The target was the Activator of Hsp90 ATPase homologue 1/2-like C-terminal domain-containing protein from Bacilli.

Target sequence: MTIEKKKNKIIFTRTFSAPINKVFDAYTKRELFEQWFHPQDASVTVYDFNATKGGNAFYAIQAPQMTSYTIAEYLQVDAPYYIEYLDYFATSKGEKDTSMPGMHITLNFEEVKGKTTVTSTSTFPTESAAQQAIDMGVETGMNSTLNQLEKLLNQK

Starting minibinder sequence: MEEILRRILKLIGGDEKKLKKRLKKFVDVAKEIPPPGERMFVFYFVLDKALKEKDKEKVRETLEEMDKLIEKLEENHKEEKNQ

A model of the two together, with the target as the first chain:
């Protein structure tokens, strides 16, 4: 995985040895998403999942001492190339936590010679915010979670 | 983290060991949950801005909000265990 900052955006790039439709399905199909979308030593529980334009996902990540709830709002889903969404903390009842703004995230998928590269772009309020996130190790959780995706893709 | 810790102490004072423990816990939690965990690092942007403006009240308020978020994540976990 590589990480790059461009102004107020952080760009993670990871390549998987799998065809583009298999990688894209892992992000957009509930039965796949719920197998991998958690860091090492955690689990995910999906309560609602509709990864299409205008759809939402509601899920929990259970770490050893912490549980977080998330609402994702999908702005665009252009299979198998592109996903755009807003990501919010939520309550256990699926209510968005509006005390923090949503994180804007895009995913771009490109296949070359049977390998798929996923480029994830997270938008921060400013360049300083993005730099501070990098300096404090924002990539750790992302890398751990993408390792779970790699394991899933290698199983089949 | 050491730089932001020193800036907070310089502006509003307090117990260095206690503050360091609070900030470290926040960073550790943010690393161990996927989005929205990534967004938790935005709190350091808010702190940095308040520190640059020398806004003591905003620095204290932001630290309190960070603590409240951690408490909520822990409360969520306890509620799952106490079914």
């Amino acid at each position: 995985m590589t990480i790059e900052k461009k102004k107020n955006k952080i760009i993670f790039t990871r390549t998987f040895s799998a065809p583009i439709n298999k990688v894209f399905d892992a992000y957009t199909k509930r039965e796949l998403f719920e197998q991998w979308f958690h860091p090492q030593d955690a689990s995910v529980t999906v309560y609602d999942f509709n990864a299409t334009k205008g759809g939402n996902a509601f899920y929990a990540i259970q770490a050893p001492q912490m549980t977080s709830y998330t609402i994702a709002e999908y702005l665009q889903v252009d299979a198998p190339y592109y996903i755009e969404y807003l990501d919010y903390f939520a309550t256990s009842k699926g209510e968005k936590d509006t005390s923090m703004p949503g994180m804007h995230i895009t995913l771009n998928f490109e296949e070359v010679k049977g390998k798929t590269t996923v480029t994830s772009t997270s938008t921060f309020p400013t360049e300083s915010a993005a730099q501070q996130a990098i300096d404090m190790g924002v990539e750790t959780g992302m890398n751990s979670t993408l390792n779970q995706l790699e394991k899933l893709l290698n199983q089949k | 983290m050491e730089e932001i810790l020193r800036r907070i102490l310089k502006l509003i004072g307090g117990d260095e060991k206690k503050l360091k423990k609070r900030l470290k816990k926040f960073v550790d939690v943010a690393k161990e949950i996927p989005p929205p965990g990534e967004r938790m690092f935005v709190f350091y942007f808010v702190l940095d801005k308040a520190l640059k403006e020398k806004d003591k009240e905003k620095v204290r308020e932001t630290l309190e909000e960070m603590d409240k978020l951690i408490e909520k994540l822990e409360e969520n976990h306890k509620e799952e265990k106490n079914q």

All structures and effects reported here rested on computational prediction rather than measurement.

## Candidate 1: R39W

With R39W in the binder, the complex was predicted to be more stable. In helix 3, the arginine had hydrogen-bonded to the backbone of target D87 and Y88 and lain against Y88, F89, M100 and M103. Tryptophan kept only the methionine contacts but added P101 and P125, suggesting that this nonpolar patch suited a broad aromatic ring. The variant became the incumbent, the best design so far.

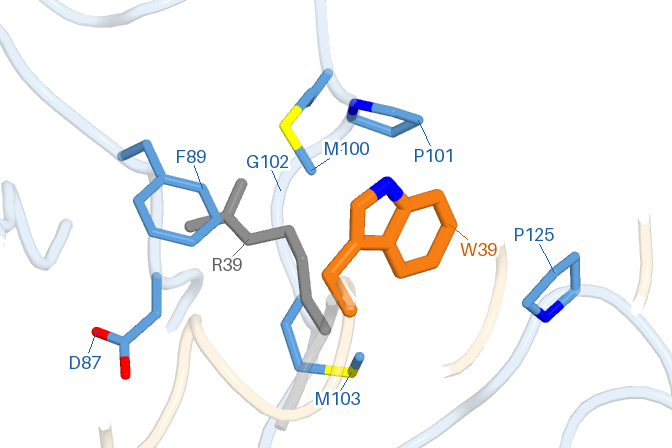
R39W, with the old side chain in gray, the new one in orange and target residues, including M100, P101, M103 and P125, in blue. Throughout, dashed lines are the polar contacts of just the one model drawn; the description keeps to bonds found in a majority of the models.

## Candidate 2: Y44F/F45G

Relative to the incumbent, Y44F/F45G raised the predicted affinity. In helix 3, F44 retained target M136 and added Q132, while glycine only grazed the surface near S128 and A129 where the F45 ring had rested. Removing bulk may have eased the helix's approach, as binder D48 gained a hydrogen bond to target S128. Both mutations were carried forward, their separate effects unresolved.

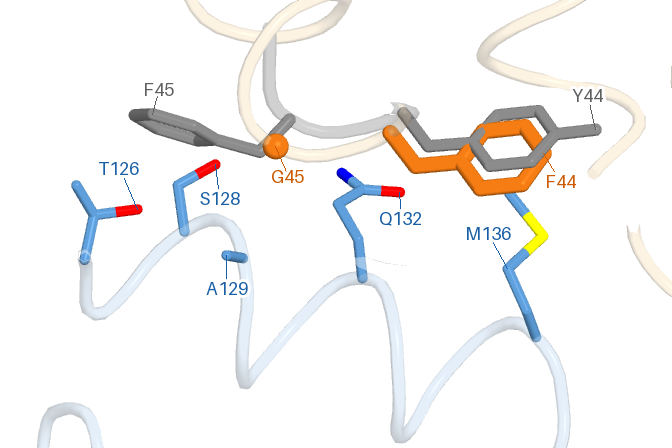
Y44F/F45G beside target T126, S128, A129, Q132 and M136.

## Candidate 3: K49D

K49D pushed computed binding upward. The helix 3 lysine had made no consistent target contact, and aspartate merely brushed target T126 and S128, so contacts explained little. A shorter polar side chain may have fitted more easily beside these hydroxyl-bearing residues. The mutation was retained.

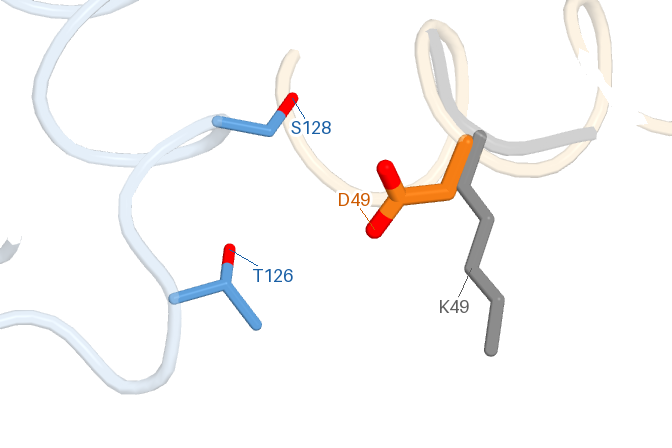
K49D near target T126 and S128.

## Candidate 4: F41I

The modelled grip of the F41I variant loosened sharply. Isoleucine preserved this helix 3 position's contacts with target A133, M136 and V138 and added Q132, but binder K31 lost target T140 and binder P36 lost target Y88. Branching close to the backbone may have suited the helix or its packing poorly. The incumbent kept F41.

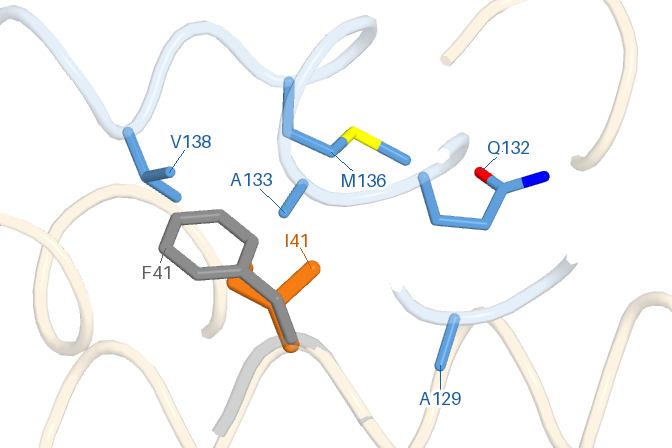
F41I against target Q132, A133, M136 and V138.

## Candidate 5: D49Q

The modelled complex suggested that D49Q weakened binding relative to the incumbent. Glutamine gave up the faint contacts with target T126 and S128, while binder D48 parted from target Q132 and binder P36 from target Y88. As with lysine, a longer side chain appeared less suitable here, and D49 stayed.

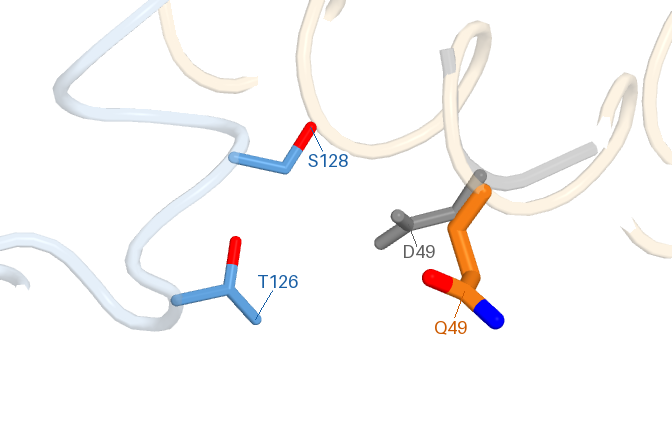
D49Q near target T126 and S128.

## Candidate 6: E38K/L73H

With E38K/L73H, binding was expected to fall far below that of the incumbent, which was kept. E38 in helix 3 had hydrogen-bonded to target S122 and touched V138; L73 in helix 4 had rested on target M66 and S68 and paired its backbone with T67. The variant could not be placed reliably on the target, so its contacts were unknown and neither mutation could be singled out.

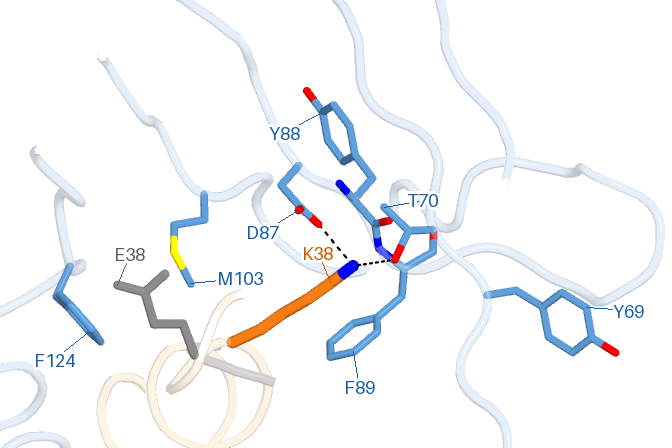
E38K shown with target residues including D87, F89, M103 and F124.

## Candidate 7: V42L

Once the binder acquired V42L, the predicted complex was less stable. Valine in helix 3 had met both target F124 and P125, whereas leucine reached only P125. Binder P35 and P36 also lost contacts, although binder D49 gained a hydrogen bond to target S128. The site seemed to prefer the smaller hydrophobic residue, and V42 remained.

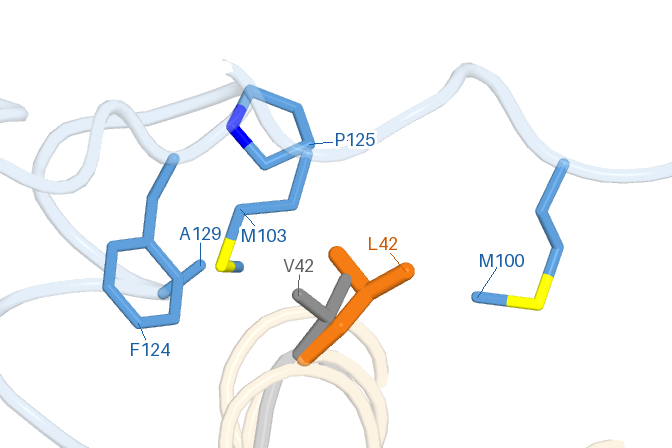
V42L beside target residues including F124 and P125.

## Candidate 8: P34G

Compared with the incumbent, P34G raised the computed affinity. The loop proline had leaned on target P39 and I61; glycine only skimmed P39, G141 and T145. Its neighbours changed partners: binder I33 gained target F89, binder P35 exchanged target D87 for M142 and T145, and binder P36 left target T70 and Y88. Greater backbone freedom plausibly let this segment settle differently. P34G joined the incumbent.

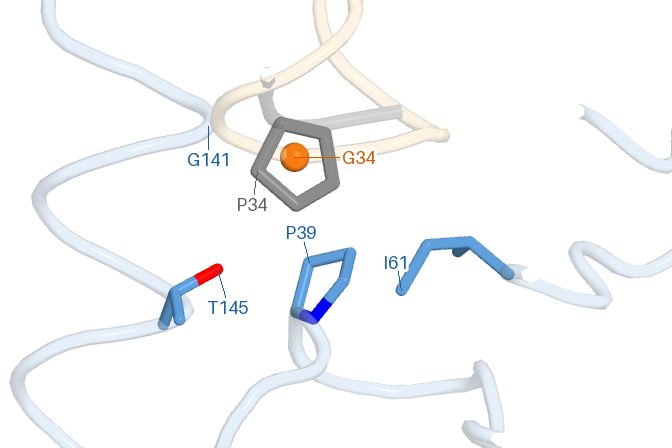
P34G near target P39, I61, G141 and T145.

## Candidate 9: E38F/H77K

E38F/H77K moved predicted binding essentially nowhere. Phenylalanine gave up glutamate's hydrogen bond to target S122 but reached the nonpolar F12, M103 and M142, possibly an even trade. In helix 4, lysine replaced histidine's hydrogen bonds to target T67 and the P64 backbone with one to the A63 backbone. Neither mutation was adopted.

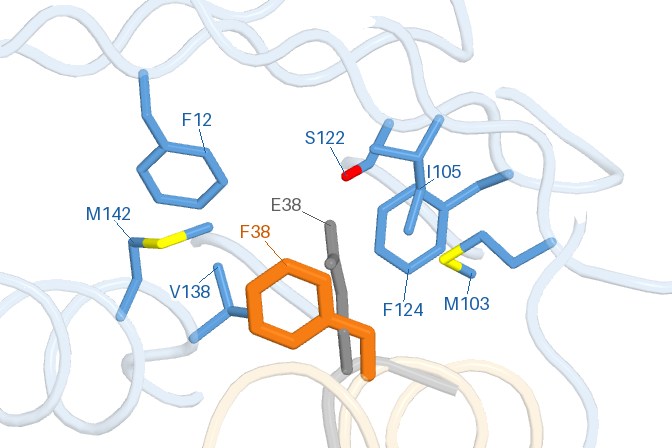
E38F among target residues including F12, M103, S122, V138 and M142.

## Candidate 10: F43W

The computed hold of the F43W variant neither tightened nor loosened. Either ring lay against target M100 from helix 3, so the larger one apparently offered little more. Elsewhere, binder W39 gained target F89 while binder E38 lost target F124. The incumbent kept F43.

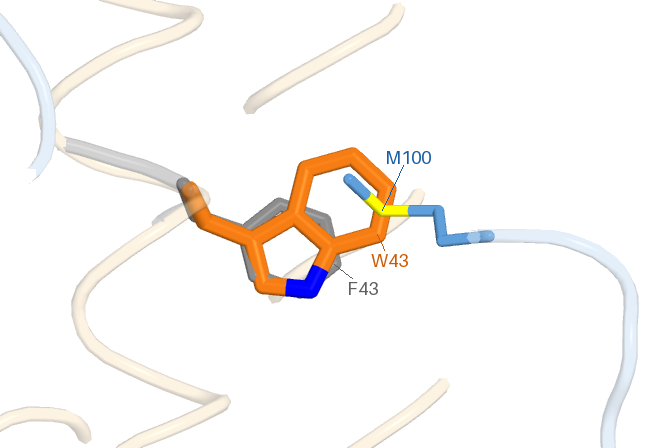
F43W against target M100.

## Candidate 11: D48N

Modelling suggested that D48N left binding about unchanged. Like aspartate, asparagine at this helix 3 position hydrogen-bonded to target S128 and contacted Q132, implying that the interaction did not require a negative charge. D48 was retained.

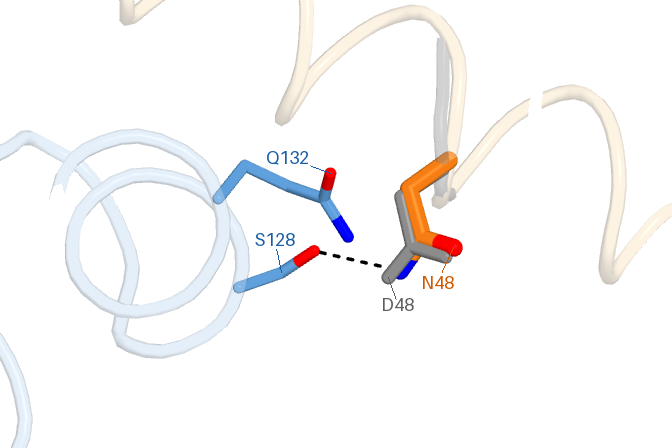
D48N beside target S128 and Q132.

## Candidate 12: E38R/N76V

For E38R/N76V, binding was expected to stay level with the incumbent. Arginine preserved the hydrogen bond to target S122, formed a salt bridge with D87 and ran along M103, I105, V138 and M142. In helix 4, valine still touched target T67 and Y69 but lacked asparagine's hydrogen bond to the T67 backbone. Gain and loss may have cancelled, and the pair was set aside.

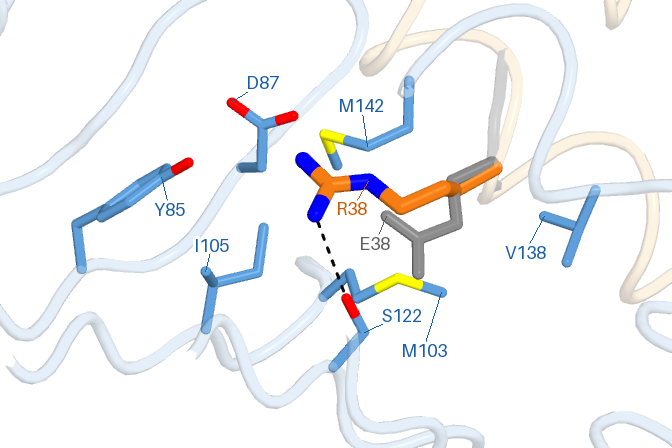
E38R among target residues including D87, M103, I105 and S122.

## Candidate 13: K31I/P35L

A binder carrying K31I/P35L was predicted to form a less stable complex. In helix 2, isoleucine kept target T140 but lost lysine's contact with G137 and hydrogen bond to the M136 backbone. Leucine, at the start of helix 3, met target F37, M142 and T145 as proline had. Either the missing bond or the loss of proline's rigidity could have been responsible. The incumbent stood.

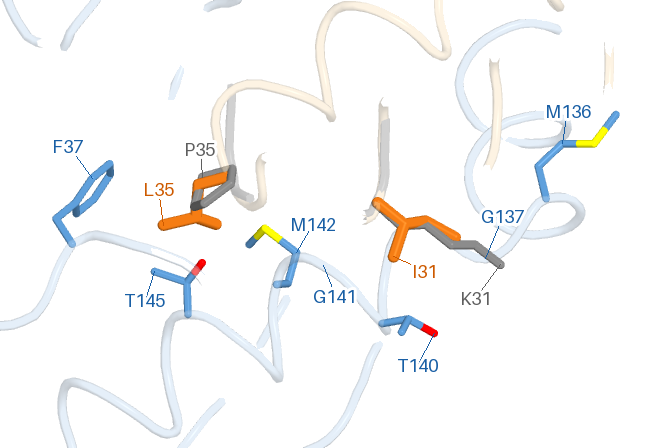
K31I/P35L with target residues including F37, M136, T140, M142 and T145.

## Candidate 14: P35K/G45S

Against the incumbent, P35K/G45S lowered the modelled affinity. Lysine retained target F37 and M142, exchanged T145 for I105 and hydrogen-bonded to S122, while serine pressed on target A129, which glycine had scarcely reached. A charge in largely nonpolar surroundings, or renewed bulk at binder position 45, may have been costly. Neither mutation was kept.

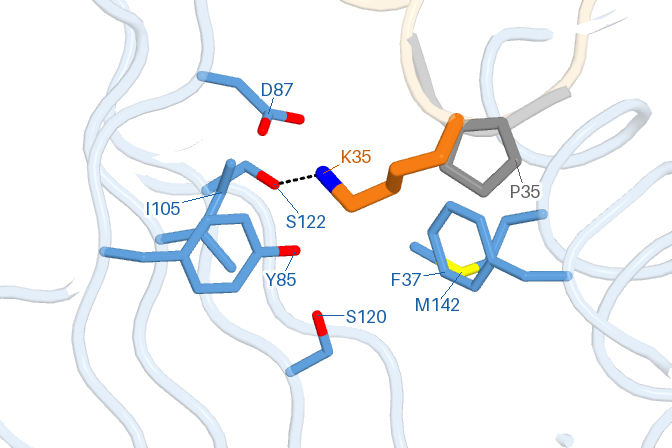
P35K among target residues including F37, I105, S122 and M142.

## Candidate 15: H77K

H77K alone pushed computed binding neither up nor down. Lysine stayed against target Q65 and M66, and its hydrogen bond to the A63 backbone apparently compensated for those lost to P64 and T67. This suggested that E38F had also been roughly neutral in candidate 9. H77 remained.

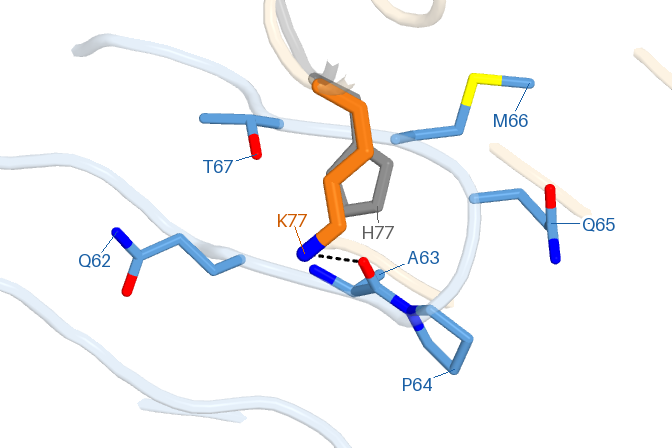
H77K along target Q62 to T67.

## Candidate 16: F41L

The predicted grip of the F41L variant matched that of the incumbent. Leucine covered target A133, M136 and V138, as phenylalanine had. Aromaticity thus seemed dispensable, supporting the inference that isoleucine had fared poorly because of its shape. F41 was kept.

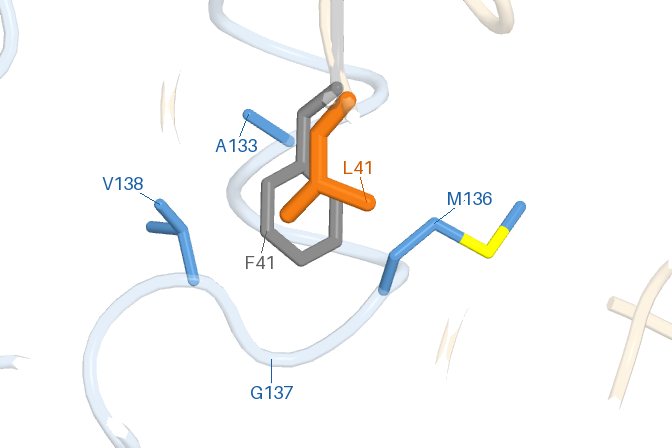
F41L against target A133, M136, G137 and V138.

## Candidate 17: D49N

The modelled complex indicated that D49N did not appreciably change binding. Asparagine lacked both aspartate's charge and its light touch on target T126 and S128. Since lysine and glutamine had each fared worse than aspartate, short length was the likelier advantage at this position. The incumbent kept D49.

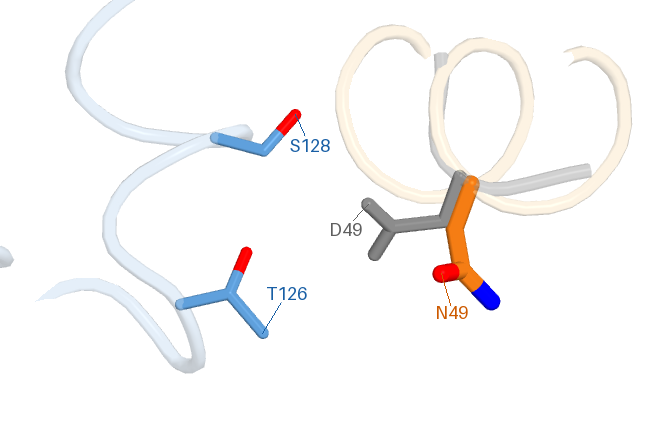
D49N near target T126 and S128.

## The final design and the target's preferences

The best design was candidate 8, carrying P34G/R39W/Y44F/F45G/K49D. It was predicted to bind far better than the starting design, and its interface was modelled with confidence.

Final sequence: MEEILRRILKLIGGDEKKLKKRLKKFVDVAKEIGPPGEWMFVFFGVLDDALKEKDKEKVRETLEEMDKLIEKLEENHKEEKNQ

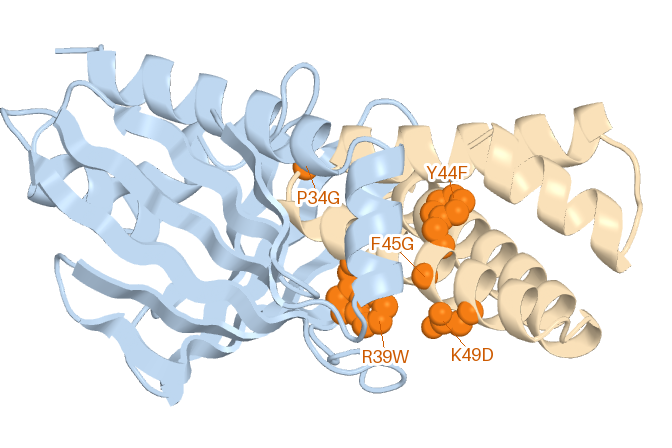
The final complex, with the target in pale blue, the binder in pale orange and side chains differing from the start as orange spheres.

The predictions favored a largely hydrophobic face on binder helix 3: tryptophan at 39 against target M100, P101 and M103; phenylalanine or leucine at 41 against target A133, M136 and V138; valine at 42 against target F124 and P125; and aromatic rings at 43 and 44 against target M100 and M136, respectively. Around this face they favored glycine at binder position 34, glycine at 45 together with F44, and short polar residues at 48 and 49. Binder position 38 accommodated glutamate or, in paired mutations, phenylalanine or arginine. Helix 4 engaged the target strand around M66 and T67 through binder L73, N76, E80 and either histidine or lysine at 77.

The predictions disfavored isoleucine at binder position 41, leucine at 42 and long side chains at 49. They also weighed against K31I/P35L, P35K/G45S and especially E38K/L73H, although each of these was assessed only as a pair.